# A nanobody interface on the helices of LGAS_1451

The surface covered by this nanobody was a mostly helical face of the UPF0342 protein LGAS_1451 from Lactobacillus gasseri. It combined hydrophobic patches with many glutamines and asparagines and a scattering of charged side chains. All structures and effects on binding described here came from a prediction model, and none was measured in a laboratory.

Target sequence: MVNIYDNANQMAKDLQETEQFKDLKKSLENLKNKPESLDLYQRMDKLQQQILAAQNSGQPLSDDVKKEYQKINEEVRNNDELKDMITKEQALFQMINDVQQAMTKPIGDLYDDLKAK

Starting nanobody: EVQLVESGGGLVQPGGSLRLSCAASGFTVDDFWMSWVRQAPGKGLEWIGRINFLGTPSYNPSLESLVTISRDNSKNTLYLQMNSLRAEDTATYYCARDWFWTAYQASFNGLDVWGQGTTVTVSS

A model of the two together, with the target as the first chain:
């Protein structure tokens, strides 16, 4: 009997052994150990949630949100821990996107015979 | 006023190459993640890739070998280089401003300003 949930759990374990995952984990540990970098990350996370909420509700972003966004970008450009985290996160999620595409390709293939010519 | 204008579309033969431009006004492109998105006739939106505010691009895995995203901050312009074009690449191509900082692309919800699009037709 095929159980895709067991395979998904194994994939989560294997993911933790990849270089991409380990690199991100180390970058987060380095970031966490510097108070100004941790504070900056937390400001980014909070503002990201506000932006997502506004976009999902169709509301324009406030001037305060836009100003904070620009301020955070300036601080990140001068923060090695945040830049390292962003780089490592991007590498990990590129790998995850590759896996997602491989997993879902057979679903797309099912529809190929139904497409108009 | 905040505006994005795509250009560089047109008719190209299979196997050909094309470079699209996205000129921004009213804001600075290197303050944002910027995305390229396309829509084939009668199809939904397909994310092509994006470039973060630090200048590092990321791509839809299915398109990664065909496309390159870059920008020229002195011209406030974003580019999409496309190579080895196929008939299935026929679409309207849009650039859009993206407020999200994370590498995780969960939805198009972070895209607030879109250009009008430029049409690419790949045909013999």

Residues are numbered sequentially along each chain, without an antibody numbering scheme. Those of the target are labelled as such, and all others belong to the nanobody, whose binding loops are CDR1, CDR2 and CDR3. Each variant was made from the running best, initially the starting nanobody, and compared with it.

## CDR2 and the helices beneath it

In N52→S/S58→Y, both original residues had touched target Q90, N52 by a hydrogen bond and S58 by packing. Predicted binding was essentially unchanged, and the pair was not kept. S52 had no stable contact, while Y58 lay against target T87 and Q90 and hydrogen-bonded to the threonine. The tyrosine's reach may have offset what the shorter serine gave up.

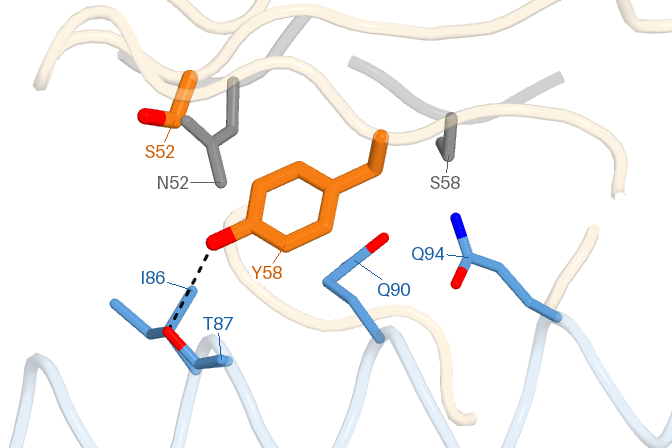
S58→Y and N52→S near target I86, T87, Q90 and Q94, with old side chains in gray, new ones in orange and target residues in blue. Here and below, any dashes link polar atoms that lie close in one sampled model; the discussion ignores those that don't recur across predictions.

F53→L/Y59→L/Y104→M replaced three aromatic side chains. F53 had rested on target N73, V76, R77 and I86, Y59 had made a backbone hydrogen bond to target Q94, and Y104 in CDR3 had touched target F93. The variant came out level in the prediction and was set aside. L53 reached only target N73, but L59 and M104 preserved their predecessors' contacts, and S58 and E64 gained hydrogen bonds to target Q94. None of the three rings appeared essential when another hydrophobic group stood in.

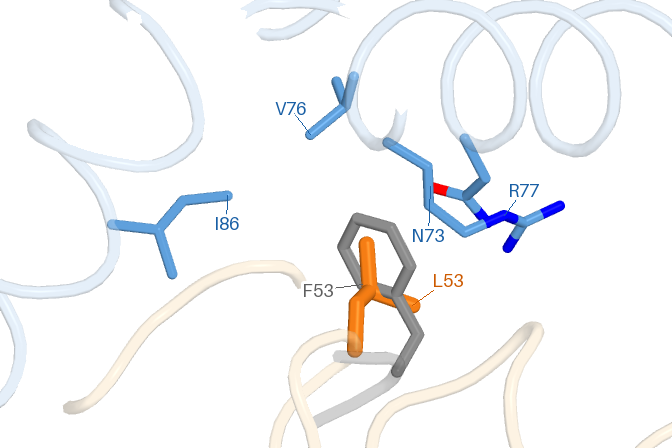
F53→L beside target N73, V76, R77 and I86.

## CDR3 and the patch around target Y69

W101→F/N109→D altered two CDR3 positions. W101 had nestled among target M44, L47, Y69, I72 and N73, with a hydrogen bond to that asparagine and a backbone bond to target Q48. N109 had only grazed target Q55. By the model, binding was about as likely as before, so the start remained the running best. F101 lost target N73 but held the other contacts, and D109 made a backbone hydrogen bond to target Q55. A phenyl ring probably supplied much of the same hydrophobic packing.

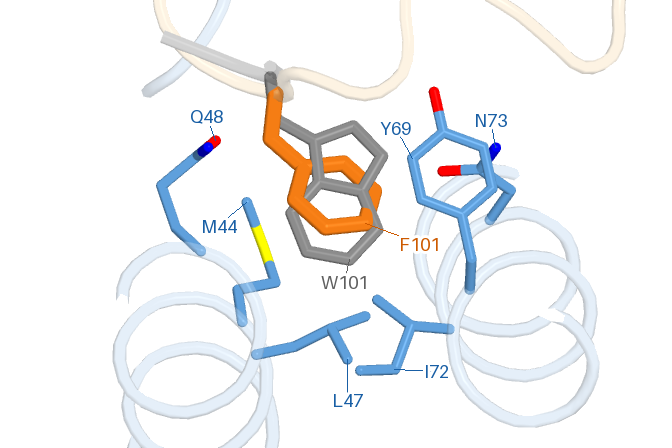
W101→F among target M44, L47, Q48, Y69, I72 and N73.

F53→Q/W101→Y changed that same tryptophan along with the phenylalanine that lay across target N73, V76, R77 and I86. Predicted binding was weaker, and both mutations were dropped. Q53 made only a hydrogen bond to target N73, and Y101 retained only the backbone bond to target Q48. The more polar replacements likely suited these hydrophobic spots poorly, although the cost could not be assigned to either alone.

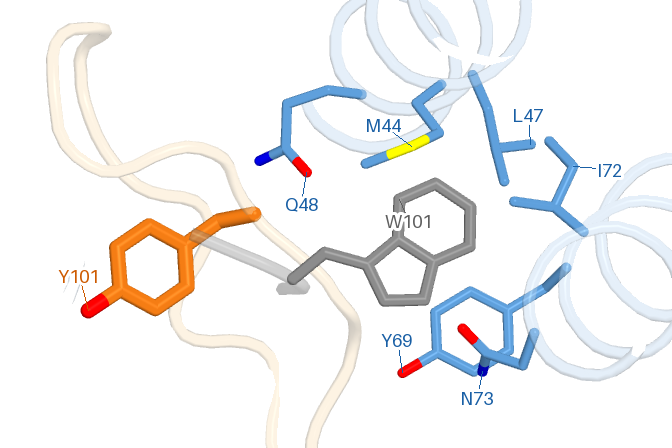
W101→Y with target M44, L47, Q48, Y69, I72 and N73.

Before L54→E/W99→L/A103→G, L54 had leaned on target K83 and I86, and W99 had covered target I51, L61, K66 and Y69. A103 had fitted against target E89, Q90 and F93, with a backbone hydrogen bond to the glutamate. This variant came out behind in the prediction and was discarded. E54 touched only target K83, L99 packed against just target I51 and L61 while keeping a backbone bond to target Y69, and G103 scarcely reached its neighbours. Nonpolar contact shrank at all three sites, a plausible shared cause.

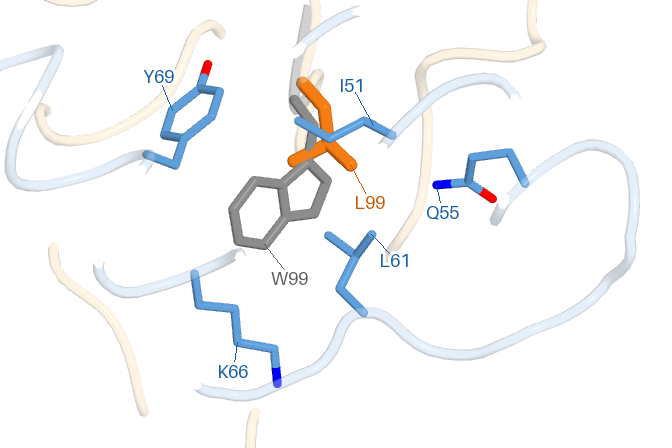
W99→L near target I51, Q55, L61, K66 and Y69.

W99→L/W101→L exchanged both tryptophans that flanked target Y69. The variant was comparable by the score and was not adopted. L99 touched target L61 and Y69, and L101 touched target M44, L47, Q48 and Y69. The patch seemed to accept smaller hydrophobic groups, which suggested that positions 54 and 103 had mattered more in the preceding variant.

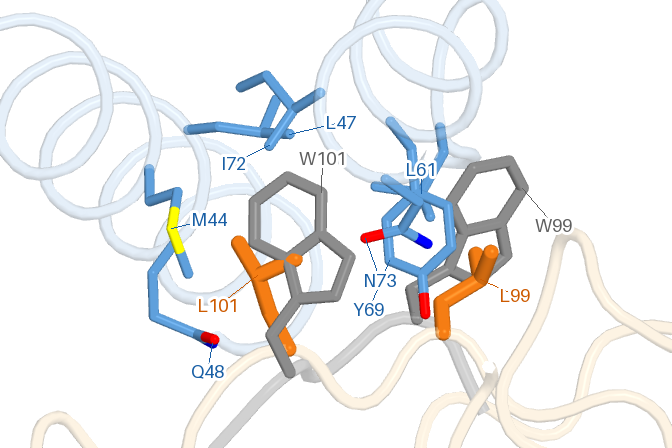
W101→L and W99→L against target M44, L47, Q48, L61, Y69, I72 and N73.

## The helix carrying target E89 and the surrounding loops

In T56→N/Y104→R, the threonine had met target Q90 through packing and a backbone hydrogen bond, and the tyrosine had rested on target F93. Predicted binding was slightly improved, making this the running best. N56 kept the backbone bond and added a hydrogen bond to target T87. R104 still lay on target F93 and formed a salt bridge with target E89. Arginine can pack with its long stem while pairing its charged tip, though either mutation could have supplied the small gain.

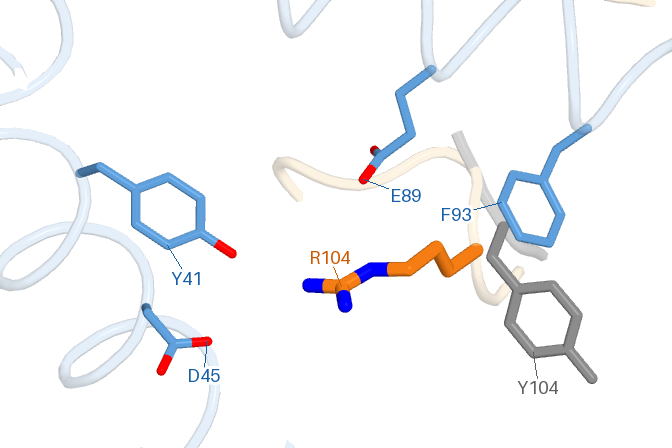
Y104→R with target Y41, D45, E89 and F93.

D98→A replaced an aspartate at the base of CDR3 that had made a backbone hydrogen bond to target Y69. Predicted binding was stronger, and the mutation was carried forward. A98 itself hardly touched the target, but backbone hydrogen bonds appeared from D31 to target Y69 and from W99 to target Q48. The benefit was therefore probably indirect, perhaps arising from how the loops settled in this particular sequence.

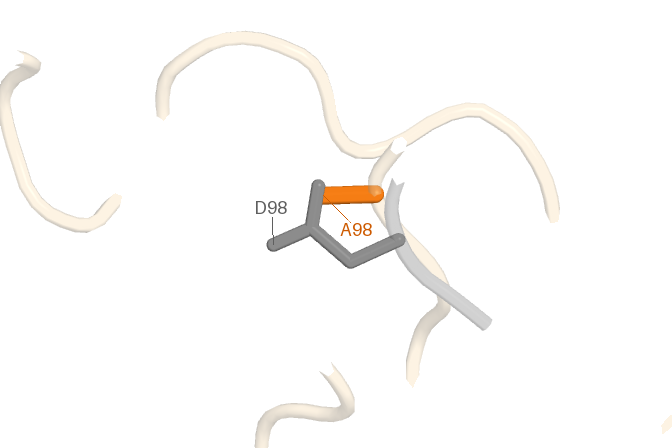
D98→A, with no target residue close enough to be drawn.

A103→L enlarged the residue tucked against target E89, Q90 and F93. The variant was less likely to bind, by the model, and alanine stayed. L103 still touched target Q90 and F93 but lost both the packing and the backbone bond to target E89, and Y59 lost its backbone bond to target Q94. Leucine was probably too bulky to let the backbone sit close.

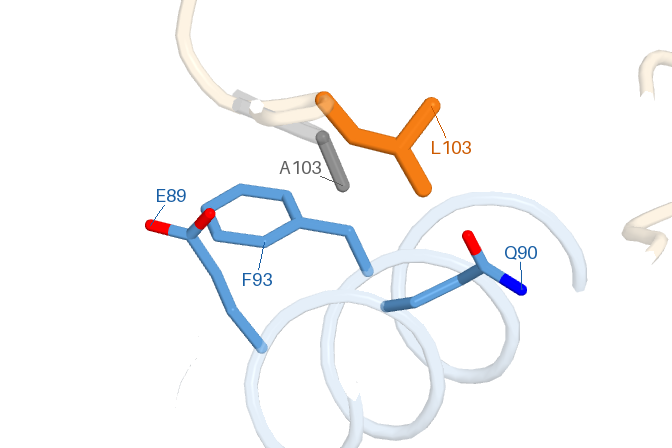
A103→L beside target E89, Q90 and F93.

D30→K/L54→D reversed a charge in CDR1, where D30 had made a backbone hydrogen bond to target R77, and replaced the leucine lying on target K83 and I86. Predicted binding was greatly reduced, and neither mutation was retained. K30 preserved the backbone bond, whereas D54 barely reached target K83. Both variants with an acid at position 54 had thus lost its contact with target I86 and fallen behind, suggesting a need for hydrophobic character there. A lysine near target R77 may also have contributed.

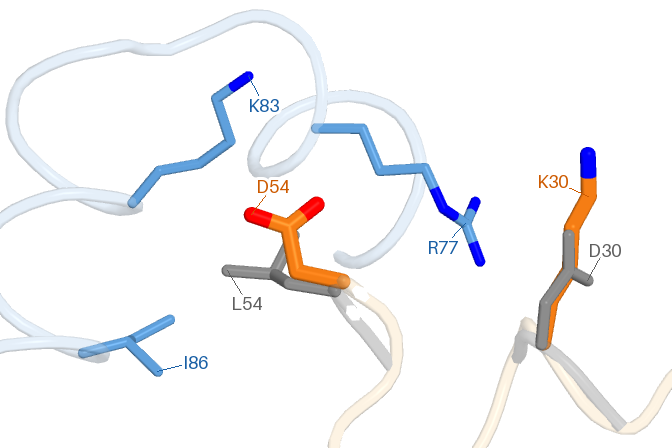
L54→D and D30→K with target R77, K83 and I86.

## CDR3 along the helix carrying target Q48

W99→L/W101→L was then applied to the current running best. Here W99 had covered target I51, L61, K66 and Y69, and W101 had packed against target M44, L47, Q48, Y69 and I72. Predicted binding again showed no clear change, and the tryptophans stayed. L99 touched target L61 and Y69, and L101 kept its predecessor's packing partners apart from target I72. Covering the centre of the patch was apparently enough.

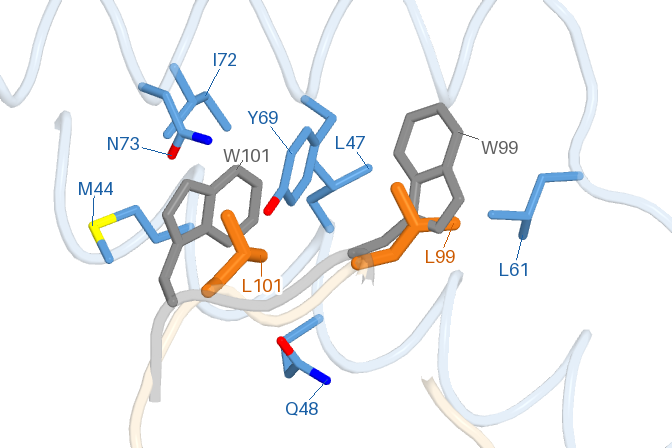
W101→L and W99→L among target M44, L47, Q48, L61, Y69, I72 and N73.

F100→Y/W101→I/G110→H varied the tryptophan in that patch and two other CDR3 residues. F100 had touched target L52 and made a backbone hydrogen bond to target Y69, while G110 had brushed target Q55. The prediction placed the variant about even with the running best, which stood. Y100 kept only the backbone bond, I101 packed against target M44, L47, Q48, I51 and Y69, and H110 hydrogen-bonded to target Q55 and N56. These new bonds may have been offset by backbone bonds lost at D31 and W99.

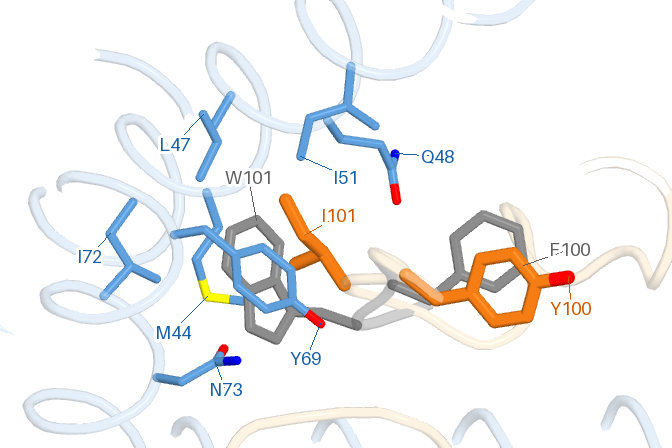
W101→I and F100→Y near target M44, L47, Q48, I51, Y69, I72 and N73.

In S58→N/F100→V/Q105→R, the serine had touched target Q90, and both CDR3 residues had touched target L52. The variant was slightly superior by the score, and all three mutations were carried forward. N58 added a hydrogen bond to target Q94, and V100 made little contact. R105 formed a salt bridge with target D45 while lying along target Q48 and Q49. The new polar interactions plausibly outweighed the loss of the ring, although no mutation was tested alone.

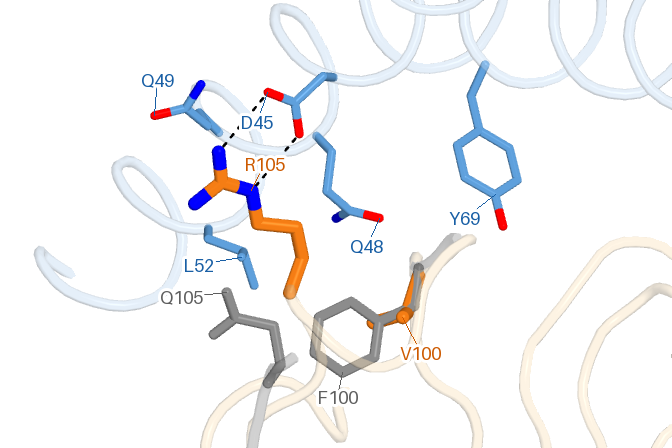
Q105→R and F100→V with target D45, Q48, Q49, L52 and Y69.

V100→L lengthened a side chain that had only skimmed target Q48 and Y69. Predicted binding stayed about the same, so valine remained. L100 made a backbone hydrogen bond to target Y69 but no steady packing contact, suggesting that this side chain contributed little.

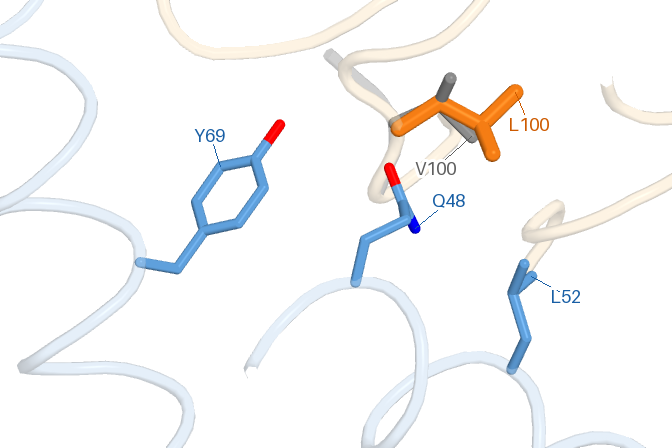
V100→L beside target Q48, L52 and Y69.

## CDR1 and the flanks of CDR3

D31→L removed an aspartate that had formed a salt bridge with target R77, sat near the like charge of target E74, and made backbone hydrogen bonds to target Y69 and N73. The variant came out neither ahead nor behind in the prediction and was not kept. L31 preserved the backbone bonds and packed against target Q70 and N73. New packing and relief from repulsion may have balanced the missing salt bridge.

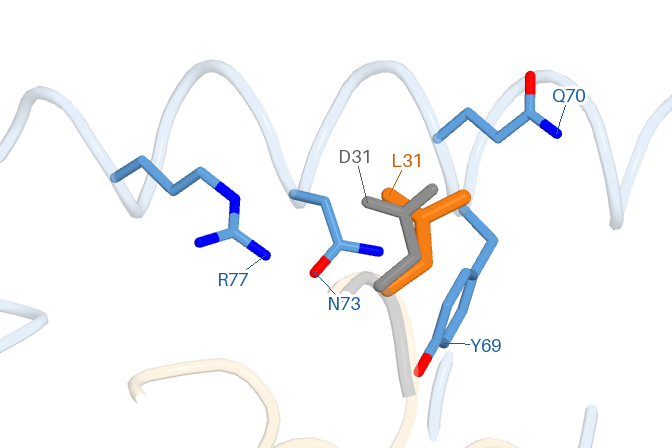
D31→L near target Y69, Q70, N73 and R77.

W33→S/G110→N changed two residues in only glancing contact, W33 with target Q90 and G110 with target Q55. The variant was more likely to bind, by the model, and became the running best. S33 had no persistent contact, while N110 settled against target L52, as did R105. Better coverage of that leucine may have helped, but so might removing the bulky tryptophan, and the two effects were not separated.

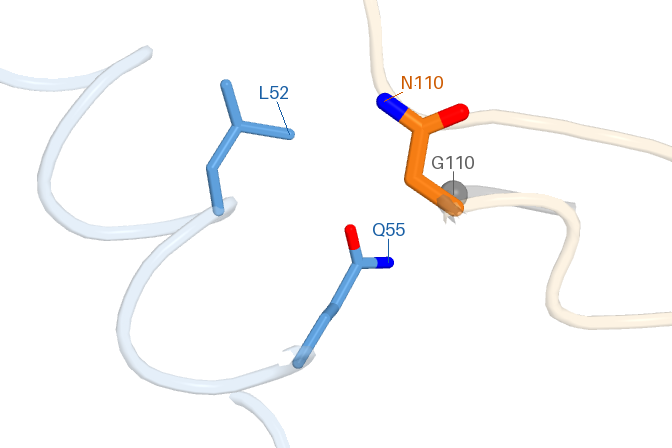
G110→N with target L52 and Q55.

A98→D/W101→F restored aspartate where alanine had barely met target Y69, and replaced the tryptophan that packed against target M44, L47, Q48, Y69 and I72. Predicted binding was effectively unchanged, and the variant was set aside. D98 made little contact, and F101 lay against target M44, Q48, Y69, I72 and N73. The contacts did not explain why undoing D98→A carried no clear cost; its benefit may have depended on the surrounding sequence.

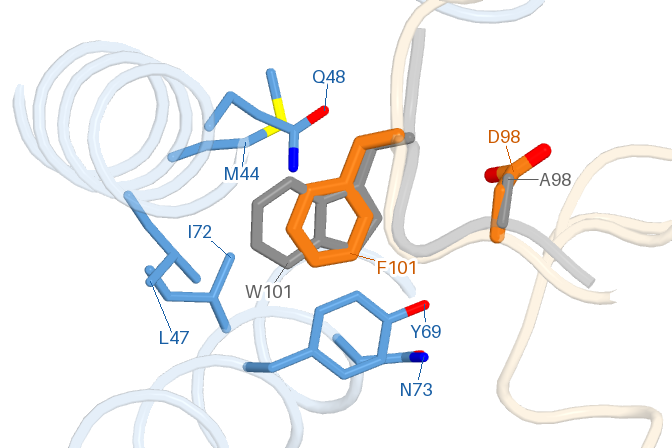
W101→F and A98→D with target M44, L47, Q48, Y69, I72 and N73.

## The whole interface

The best design overall carried W33→S/T56→N/S58→N/D98→A/F100→V/Y104→R/Q105→R/G110→N. Its predicted binding was far stronger than that of the start, and its interface was modelled with confidence.

Final nanobody: EVQLVESGGGLVQPGGSLRLSCAASGFTVDDFSMSWVRQAPGKGLEWIGRINFLGNPNYNPSLESLVTISRDNSKNTLYLQMNSLRAEDTATYYCARAWVWTARRASFNNLDVWGQGTTVTVSS

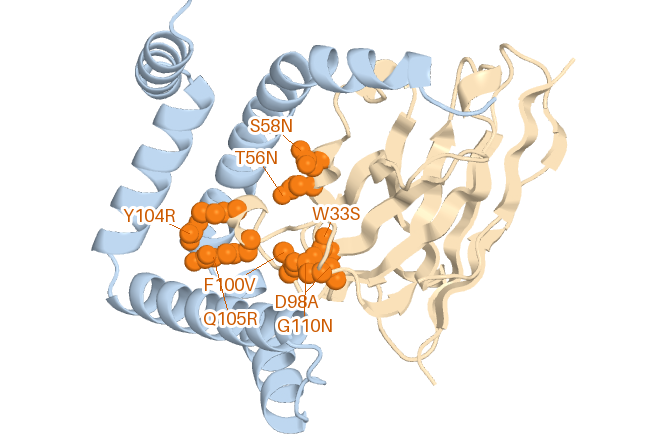
The final complex, with the target in pale blue, the nanobody in pale orange and side chains that differ from the start as orange spheres.

The predictions favored hydrophobic side chains at nanobody positions 99 and 101, covering the patch around target M44, L47, I51, L61 and Y69. Tryptophan was retained at both, but leucine was tolerated, as were phenylalanine and isoleucine at 101. They also favored hydrophobic residues at 53 and 54, near target V76 and I86, and a small alanine at 103 against target Q90 and F93.

Around these contacts, the preferred designs had arginines at 104 and 105 facing target D45 and E89, and asparagines at 56 and 58 hydrogen-bonding to target T87, Q94 and N97, each introduced as part of a slight combined gain. Serine at 33 and asparagine at 110 were favored as a pair, and alanine at 98 helped in one setting. Positions 31 and 100 were permissive. The changes to avoid, by the model, were extra bulk at 103 and, less certainly because they came in combinations, acids at 54, lysine at 30, glycine at 103, and glutamine at 53 together with tyrosine at 101.